# Antibody recognition of a class I SAM-dependent methyltransferase

The target is a class I SAM-dependent methyltransferase from Hyphomicrobiales.

Target: MPASYFEERYRQDIDPWGFRTSAYEREKYDRTLSALTRAHYDRILEVGCSIGVLTARLAQRGGQLLAIDASRTALEAARKDAPPNVAFEECVLPTEFPDGAFDLIVLSEVLYYFSRADLLSVAENCCRVLAPDGEIVLCHWLGATDYPLRGTEASDAFAYAVVKRVPARRILRDEVYRLERLSA

Starting antibody Fv, with heavy (HC) and light (LC) chains each numbered sequentially: VH: EVQLVQSGAEVKKPGSSVKVSCKASGGKFLLDKISWVRQAPGQGLEWMGGIAVAYGTTNYAQKFQGRVTITADESTSTAYMELSSLRSEDTAVYYCARGVIERRGSDNALDSWGQGTLVTVSS VL: NFMLTQPHSVSESPGKTVTISCTRSSGSIGSSYVYWYQQRPGSAPTTVIYRNNKRPSGVPDRFSGSIDSSSNSASLTISGLKTEDEADYYCQSVDNSVGYRVFGGGTKLTVL

Predicted structure:
């Protein structure tokens, strides 16, 4: 079960992927933020927020930010220094997906954990809660993973699944990791 | 502390198959990536492939693609490596070794090793 | 894919320092972590360095690891050599594009 895997991983090491200290992760976050077309969004959804490193950066660009993750332990860490405009919610995707209307949805380093069927369900939920002028930002490692999907496979499947809602796909970086924006 | 205990030595004829087991204890098998590494007499270490237990995903070295099958049984905390179409040059000690499942494939040591299983292929 | 090249053998006297090199044939040595394993005769390998330069618990601080981008290589350095350090040593890295673990050819260390 994906939730139990992530929870056990965080219990052993609260920052198992080095999000706080990695130069690679910092450079990737800088580029992710530069991909945003607006200085400010009314409501942001971050899917797979982990311990909240990107969350803190995104919060500066939003009126409100909802950050979701399946790991209670990661979310407890994320809450400790969270900006006041951030809410955290434990969600086991795809079945536990928030309601609302978000003018930015960010999925960073999350899609390749899903089966293809679950990925398509997550894509449908993203379309359901995306505001009319909203945009989706995806950012995923492209190399080999130990997970069900590779980043290219996952991002392509997601983009195809949402094409009727957000057909404008702009790939802003496509080496080592893929950074892309989807919009109407 | 994770311990890996492998099945015993085997003598095989050319053209046959061998299946080596690797039982894990003392850790969380769900988190493991189990690799298989072989060492021919007097030679170096050679990675054959591995399995990410939580997802059942496998990755095989190109040299062994089509001849090796790696599986895991979470209920018994046991990984298996099967090598088919055996040749005399497959005579080696076969090790299982543990790492952790990673997003990026570069991130971990093989931090626990089984005792090794000698497979001898002779006519 | 890439190869990791190590000297076949090295030798040095007790109390001295030895350095074992591990040169990557293509792509940057810095694109993934390097690990070092010690293997004594008849035994399974054990880790002496992980993530380029870190030591597992129980490994003496006379073992150290380093990366040299200009020569595209990693090094294992053993200072204050002891006779018990006599073993085969292997470097290992990962080809991130395909997820393969790549071992160096191994180095036999003799302590004279």
């Amino acid at each position: 079960m994906p939730a139990s895997y992530f929870e056990e991983r965080y219990r052993q090491d609260i920052d198992p992927w080095g999000f706080r200290t990695s130069a690679y992760e910092r450079e990737k976050y800088d580029r992710t933020l530069s991909a945003l077309t607006r200085a400010h969004y009314d409501r942001i959804l971050e899917v797979g927020c982990s311990i909240g490193v990107l969350t803190a950066r995104l919060a500066q660009r939003g009126g409100q930010l909802l950050a979701i993750d399946a790991s209670r332990t990661a979310l407890e860490a994320a809450r400790k220094d969270a900006p006041p405009n951030v809410a955290f919610e434990e969600c086991v995707l795809p079945t536990e997906f928030p309601d609302g209307a978000f003018d930015l949805i960010v999925l960073s380093e999350v899609l390749y954990y899903f089966s293809r069927a679950d990925l398509l369900s997550v894509a449908e939920n993203c379309c359901r809660v995306l505001a009319p002028d909203g945009e989706i930002v995806l950012c995923h490692w492209l190399g080999a993973t130990d997970y069900p999907l590779r980043g290219t496979e996952a991002s392509d499947a997601f983009a195809y699944a949402v094409v009727k809602r957000v057909p404008a796909r702009r790939i802003l970086r496509d080496e080592v990791y893929r950074l892309e924006r989807l919009s109407a | 502390e994770v311990q890996l205990v492998q099945s015993g030595a085997e003598v095989k004829k050319p053209g046959s198959s061998v299946k080596v087991s690797c039982k894990a204890s003392g850790g969380k098998f769900l988190l493991d990536k189990i690799s298989w590494v072989r060492q021919a007499p007097g030679q170096g270490l050679e990675w054959m492939g591995g399995i990410a237990v939580a997802y059942g995903t496998t990755n095989y070295a190109q040299k062994f693609q089509g001849r090796v099958t790696i599986t895991a049984d979470e209920s018994t905390s046991t990984a298996y490596m099967e090598l088919s179409s055996l040749r005399s040059e497959d005579t080696a000690v076969y090790y299982c070794a543990r790492g952790v499942i990673e997003r990026r494939g570069s991130d971990n040591a093989l931090d626990s090793w089984g005792q090794g299983t000698l497979v001898t292929v002779s006519s | 894919n890439f190869m990791l090249t190590q000297p076949h053998s090295v030798s040095e006297s007790p109390g001295k320092t030895v350095t074992i090199s591990c040169t990557r044939s293509s792509g940057s040595i810095g694109s993934s972590y390097v690990y070092w394993y010690q293997q004594r005769p008849g035994s399974a390998p054990t880790t002496v360095i992980y993530r380029n330069n870190k030591r597992p618990s129980g490994v003496p601080d006379r073992f150290s690891g380093s990366i040299d981008s200009s020569s595209n290589s990693a090094s294992l350095t053993i200072s204050g050599l002891k006779t018990e350090d006599e073993a085969d040593y292997y470097c290992q890295s990962v080809d991130n594009s395909v997820g393969y673990r790549v071992f160096g050819g191994g180095t036999k260390l003799t302590v004279l």

However plausible they seem, the structures and binding effects described here are computed, not measured.

## The heavy chain along the target's 144–148 loop

The first mutant swaps HC alanine 52 to tyrosine and HC glutamate 102 to aspartate, and comes out far behind the starting design in the prediction. HC Ala52 rests against target Asp146, while HC Glu102 forms a salt bridge with target Arg9. A ring may crowd the first site and a shorter acid may fall short at the second, but the mutant cannot be placed reliably enough to tell.

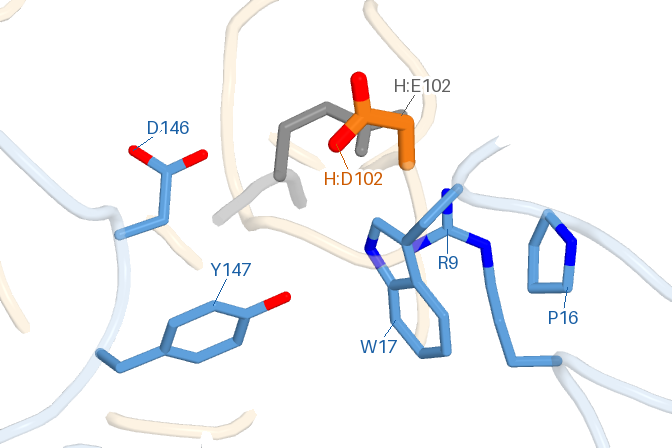
HC glutamate 102 to aspartate, laid onto the earlier pose near target Arg9 and Asp146, with the old side chain gray, the new one orange and target residues blue. Throughout, dashed lines are the polar contacts of just the one model drawn; some don't hold up in repeat predictions, and the text doesn't count them.

Swapping HC glycine 105 to proline, in CDR-H3, puts the design ahead in the prediction and makes it the incumbent, the best so far and the basis for further swaps. Glycine only grazes target Ala144, whereas the proline ring sits against it. Proline also restricts the backbone, which may help shape the loop for binding, although HC Ile101 and HC Glu102 lose contacts with target Asp146.

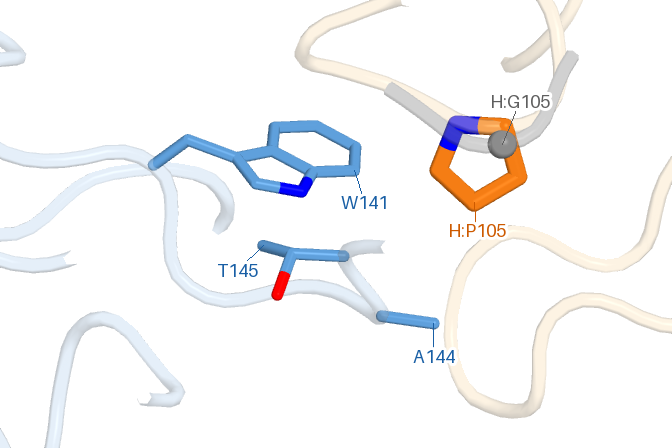
HC glycine 105 to proline, beside target Trp141, Ala144 and Thr145.

With HC tyrosine 55 to arginine and LC serine 97 to threonine, the mutant falls far behind in the prediction. HC Tyr55, in CDR-H2, lies against target Met1, Tyr147 and Pro148, a largely nonpolar patch likely to suit a charge poorly. LC Ser97 hydrogen-bonds to target Arg150 through its backbone. No dependable pose emerges, and either swap could be responsible.

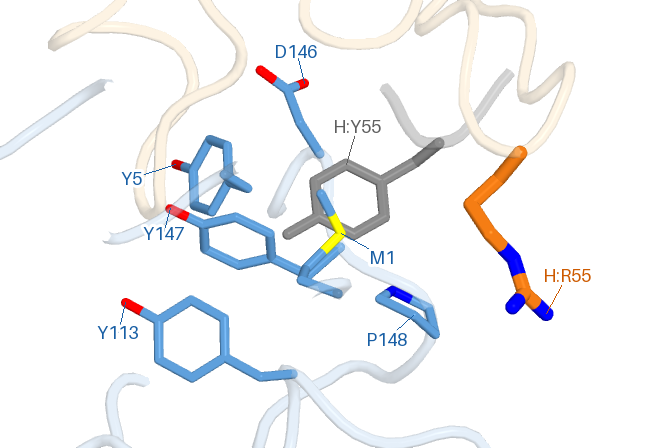
HC tyrosine 55 to arginine, near target Met1, Tyr147 and Pro148.

## The target's aromatic side chains

HC arginine 103 to leucine, paired with HC proline 105 to valine, comes out behind in the prediction. The arginine reaches past target Trp17 to form a salt bridge with target Glu25 and a hydrogen bond with target Tyr112. Leucine still finds aromatic neighbours but can make neither bond. That loss plausibly outweighs the valine's new backbone hydrogen bond to target Ala144, though removing proline may also cost something.

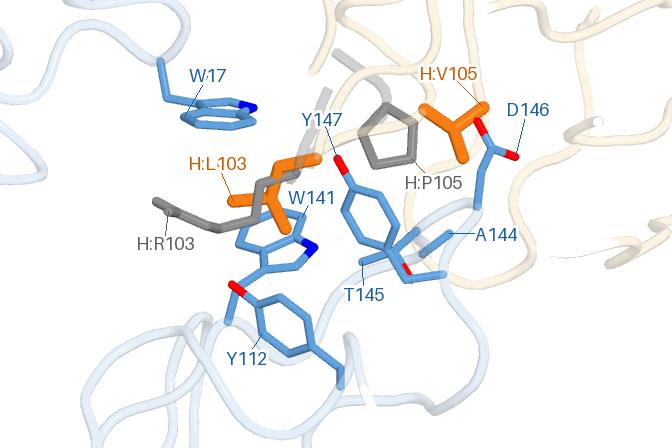
HC arginine 103 to leucine and HC proline 105 to valine, with target Trp17, Tyr112 and Ala144.

The prediction also places HC arginine 104 to tryptophan behind the incumbent. Both side chains lie against target Tyr24 and Trp141, so the indole gains no new partner. Its bulk may shift the fit elsewhere: HC Ile101 gains contacts, but HC Arg103 loses its packing against target Tyr147, and HC Ala54 leaves target Tyr5.

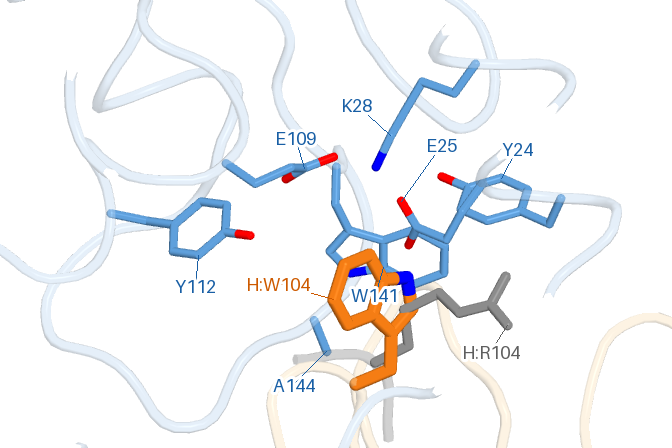
HC arginine 104 to tryptophan, near target Tyr24, Lys28 and Trp141.

HC tyrosine 55 to valine ends up behind in the prediction. Valine still touches target Tyr147 and Pro148 but no longer reaches target Met1, and nearby HC Thr57 loses its hydrogen bond to the backbone of target Asp146. A short, branched side chain seems to cover this patch less well than a ring.

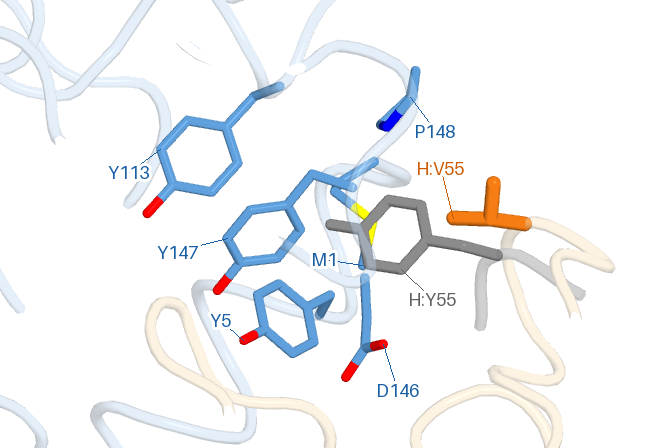
HC tyrosine 55 to valine, with target Met1, Asp146, Tyr147 and Pro148.

## CDR-H3 opposite target Arg9

Combining HC glutamate 102 to arginine with HC arginine 104 to leucine leaves the mutant far behind in the prediction. The first swap puts a positive charge where an acid pairs with target Arg9, and the second shortens the side chain lying on target Tyr24 and Trp141. Repulsion is a reasonable suspicion, but there is no trustworthy model of the complex to support it.

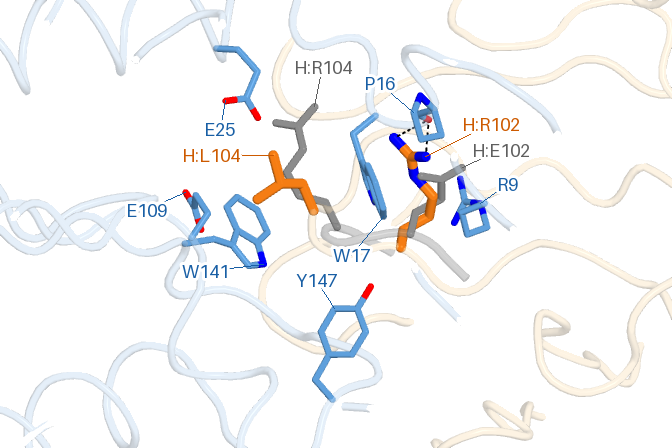
HC glutamate 102 to arginine and HC arginine 104 to leucine, near target Arg9, Trp17 and Trp141.

A mutant carrying HC valine 100 to aspartate and HC glutamate 102 to lysine likewise lands far behind in the prediction. Both original residues meet target Arg9, one by packing and the other by charge. The new acid apparently cannot offset the charge reversal and may itself do harm, though the binding position is too uncertain to say.

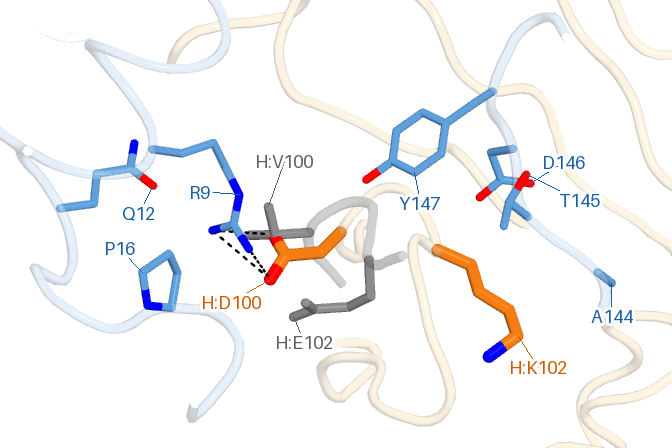
HC valine 100 to aspartate and HC glutamate 102 to lysine, near target Arg9, Gln12 and Tyr147.

HC glutamate 102 to glutamine, together with LC valine 98 to threonine, comes out ahead in the prediction, and both swaps enter the incumbent. Glutamine has the same reach as glutamate and replaces the salt bridge to target Arg9 with a hydrogen bond. LC residue 98 only brushes target Ala144 before and after, while HC Pro105 gains contact with target Thr145. These small changes do not clearly explain the gain.

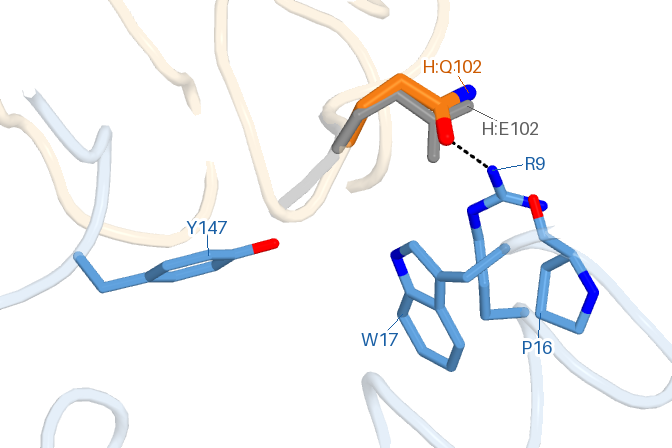
HC glutamate 102 to glutamine, with target Arg9, Trp17 and Tyr147.

## CDR-H2 and the target's N-terminal helix

On its own, HC tyrosine 55 to phenylalanine comes out about level in the prediction and is not kept. Without its hydroxyl, the ring leaves target Pro148 and meets target Met1, Tyr5 and Tyr113, while staying on target Tyr147. One packing arrangement appears about as good as the other.

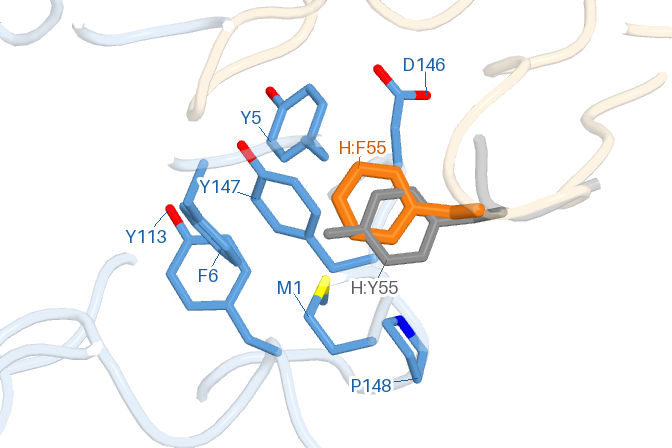
HC tyrosine 55 to phenylalanine, among target Met1, Tyr5, Tyr113 and Tyr147.

When HC tyrosine 55 to phenylalanine is joined by HC aspartate 107 to glutamate, the mutant moves ahead in the prediction and becomes the incumbent. The ring settles among target Pro2, Tyr5, Tyr113 and Tyr147. Since phenylalanine alone makes little difference, HC Glu107 seems to matter, by itself or in combination. Neither acid at that position holds a lasting contact with the target, so the effect is probably indirect, perhaps through loop shape: HC Arg104 now hydrogen-bonds to target Tyr24, although it also approaches the like charge of target Lys28.

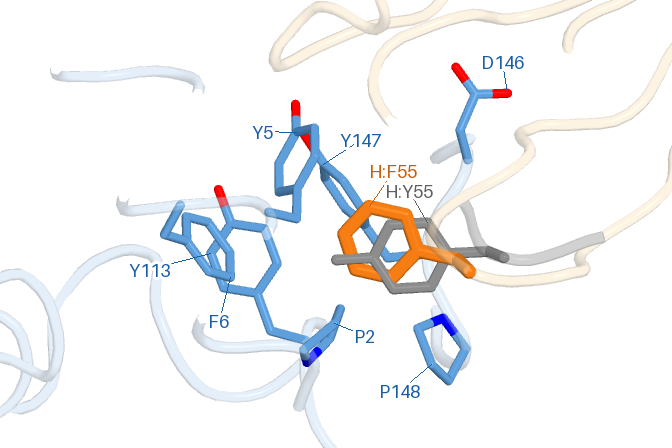
HC tyrosine 55 to phenylalanine, among target Pro2, Tyr5, Tyr113 and Tyr147.

## Around target Trp141, Arg9 and Trp17

Swapping HC arginine 104 to methionine and LC asparagine 96 to histidine sets the design behind in the prediction. Histidine, in CDR-L3, preserves both the packing on target Trp141 and the backbone hydrogen bond with target Ala144. Methionine also stays on target Trp141 but gives up target Tyr24, the more visible loss, though neither swap is tested alone.

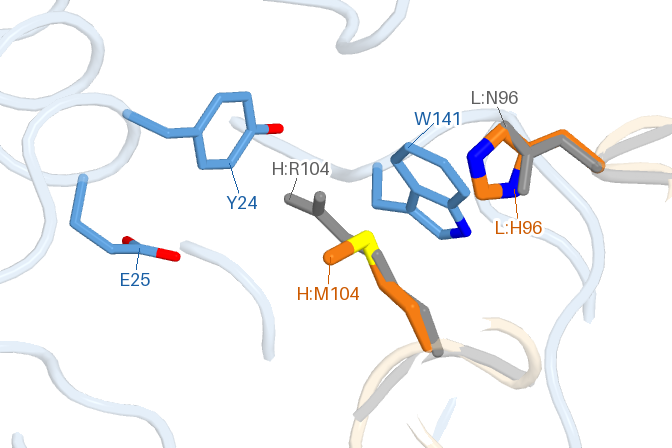
HC arginine 104 to methionine and LC asparagine 96 to histidine, with target Tyr24, Glu25 and Trp141.

HC alanine 54 to tyrosine with HC glutamine 102 to valine comes out behind in the prediction. The tyrosine adds target Pro2 to the existing contact with target Tyr5. Valine keeps the backbone hydrogen bond to target Tyr147 but has no polar group to offer target Arg9, which may cost more than the extra packing returns.

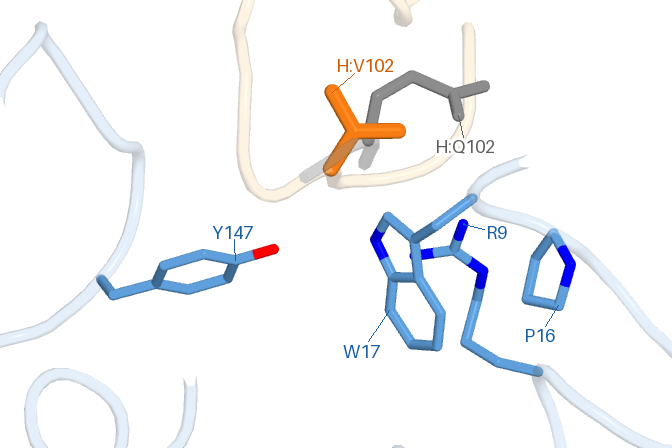
HC glutamine 102 to valine, near target Arg9, Trp17 and Tyr147.

In the prediction, the pairing of HC glutamine 102 to arginine and LC asparagine 96 to aspartate falls behind. The aspartate retains the asparagine's contacts. The arginine finds a hydrogen bond to the backbone of target Pro16 but brings its positive charge close to target Arg9. Repulsion there would fit the earlier mutants with a basic residue at HC position 102.

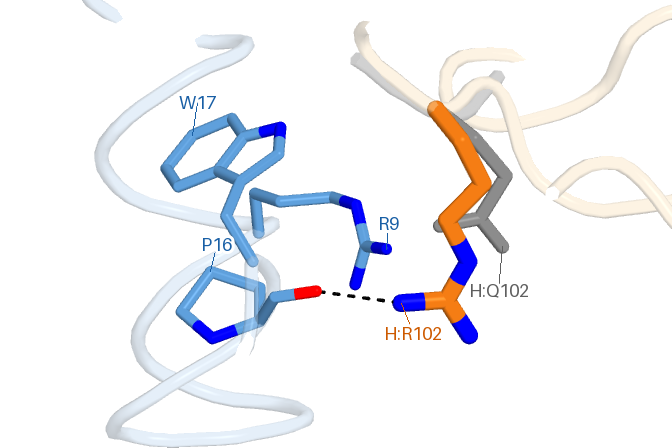
HC glutamine 102 to arginine, beside target Arg9, Pro16 and Trp17.

Returning HC phenylalanine 55 to tyrosine while swapping HC glutamine 102 to tyrosine puts the mutant behind in the prediction. HC Tyr102 still hydrogen-bonds to target Arg9 and adds packing against it and target Pro16 and Trp17. HC Tyr55 moves back toward target Pro148, away from target Tyr5 and Tyr113, and HC Arg104 loses its hydrogen bond to target Tyr24. With gains and losses mixed, the contacts identify no single cause.

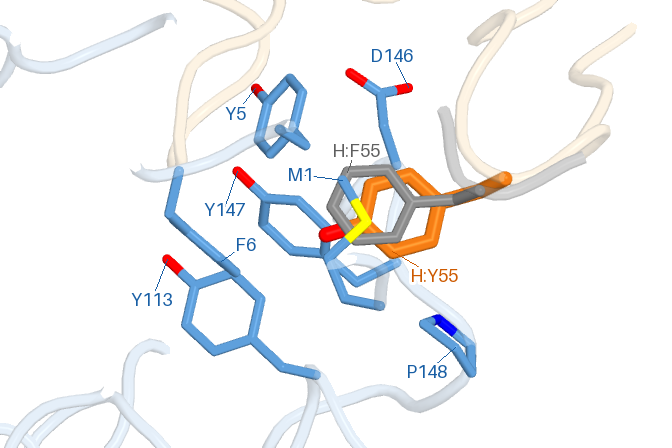
HC phenylalanine 55 to tyrosine, with target Met1, Tyr5, Tyr147 and Pro148.

HC glutamine 102 to glutamate, combined with HC arginine 104 to tyrosine, comes out ahead in the prediction, and both swaps are kept. Glutamate restores the salt bridge with target Arg9 and adds a hydrogen bond to target Trp17. Tyrosine stays on target Trp141 and removes a positive charge near target Lys28, at the price of contact with target Tyr24. Methionine makes the same trade in a losing mutant, and tryptophan loses on its own, so neither charge removal nor aromaticity is a sufficient explanation. The benefit may depend on the pairing.

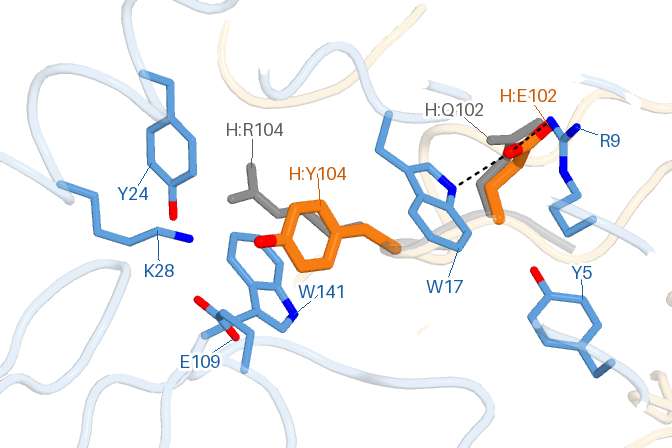
HC glutamine 102 to glutamate and HC arginine 104 to tyrosine, with target Arg9, Trp17, Lys28 and Trp141.

## The whole interface

This incumbent is the best of the series and stands far ahead of the starting design in the prediction. It differs from the start by HC Phe55, HC Tyr104, HC Pro105, HC Glu107 and LC Thr98, and its interface is modelled with confidence.

Final design: VH: EVQLVQSGAEVKKPGSSVKVSCKASGGKFLLDKISWVRQAPGQGLEWMGGIAVAFGTTNYAQKFQGRVTITADESTSTAYMELSSLRSEDTAVYYCARGVIERYPSENALDSWGQGTLVTVSS VL: NFMLTQPHSVSESPGKTVTISCTRSSGSIGSSYVYWYQQRPGSAPTTVIYRNNKRPSGVPDRFSGSIDSSSNSASLTISGLKTEDEADYYCQSVDNSTGYRVFGGGTKLTVL

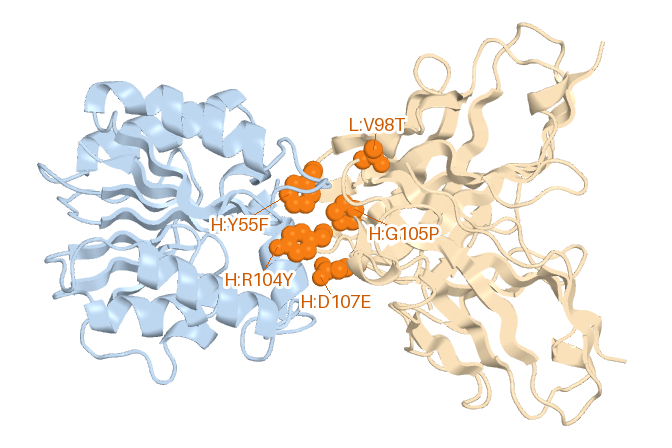
The final complex, with the target pale blue, the binder pale orange and side chains that differ from the start as orange spheres.

The predictions favor a CDR-H3 that complements the target's charges. HC position 102 does best with glutamate or glutamine reaching target Arg9, the preference depending on the accompanying swaps. HC Arg103 pairs with target Glu25 while lying along target Trp17 and Phe19. Proline at HC position 105, against target Ala144, is the one gain shown by a lone swap. Tyrosine at HC position 104, on target Trp141, and glutamate at HC position 107 are supported only in combinations.

Around this core, the predictions favor phenylalanine or tyrosine at HC position 55, against target Tyr147. The best design also retains the salt bridge from HC Lys33 to target Asp146, and backbone hydrogen bonds from LC Asn96 and LC Ser97 to target Ala144 and Arg150 respectively.

Single swaps argue against valine at HC position 55 and tryptophan at HC position 104. Paired swaps suggest, less directly, avoiding positive charge at HC positions 55 and 102, a short or nonpolar side chain at HC position 102, bulk at HC position 52, and the loss of HC Arg103.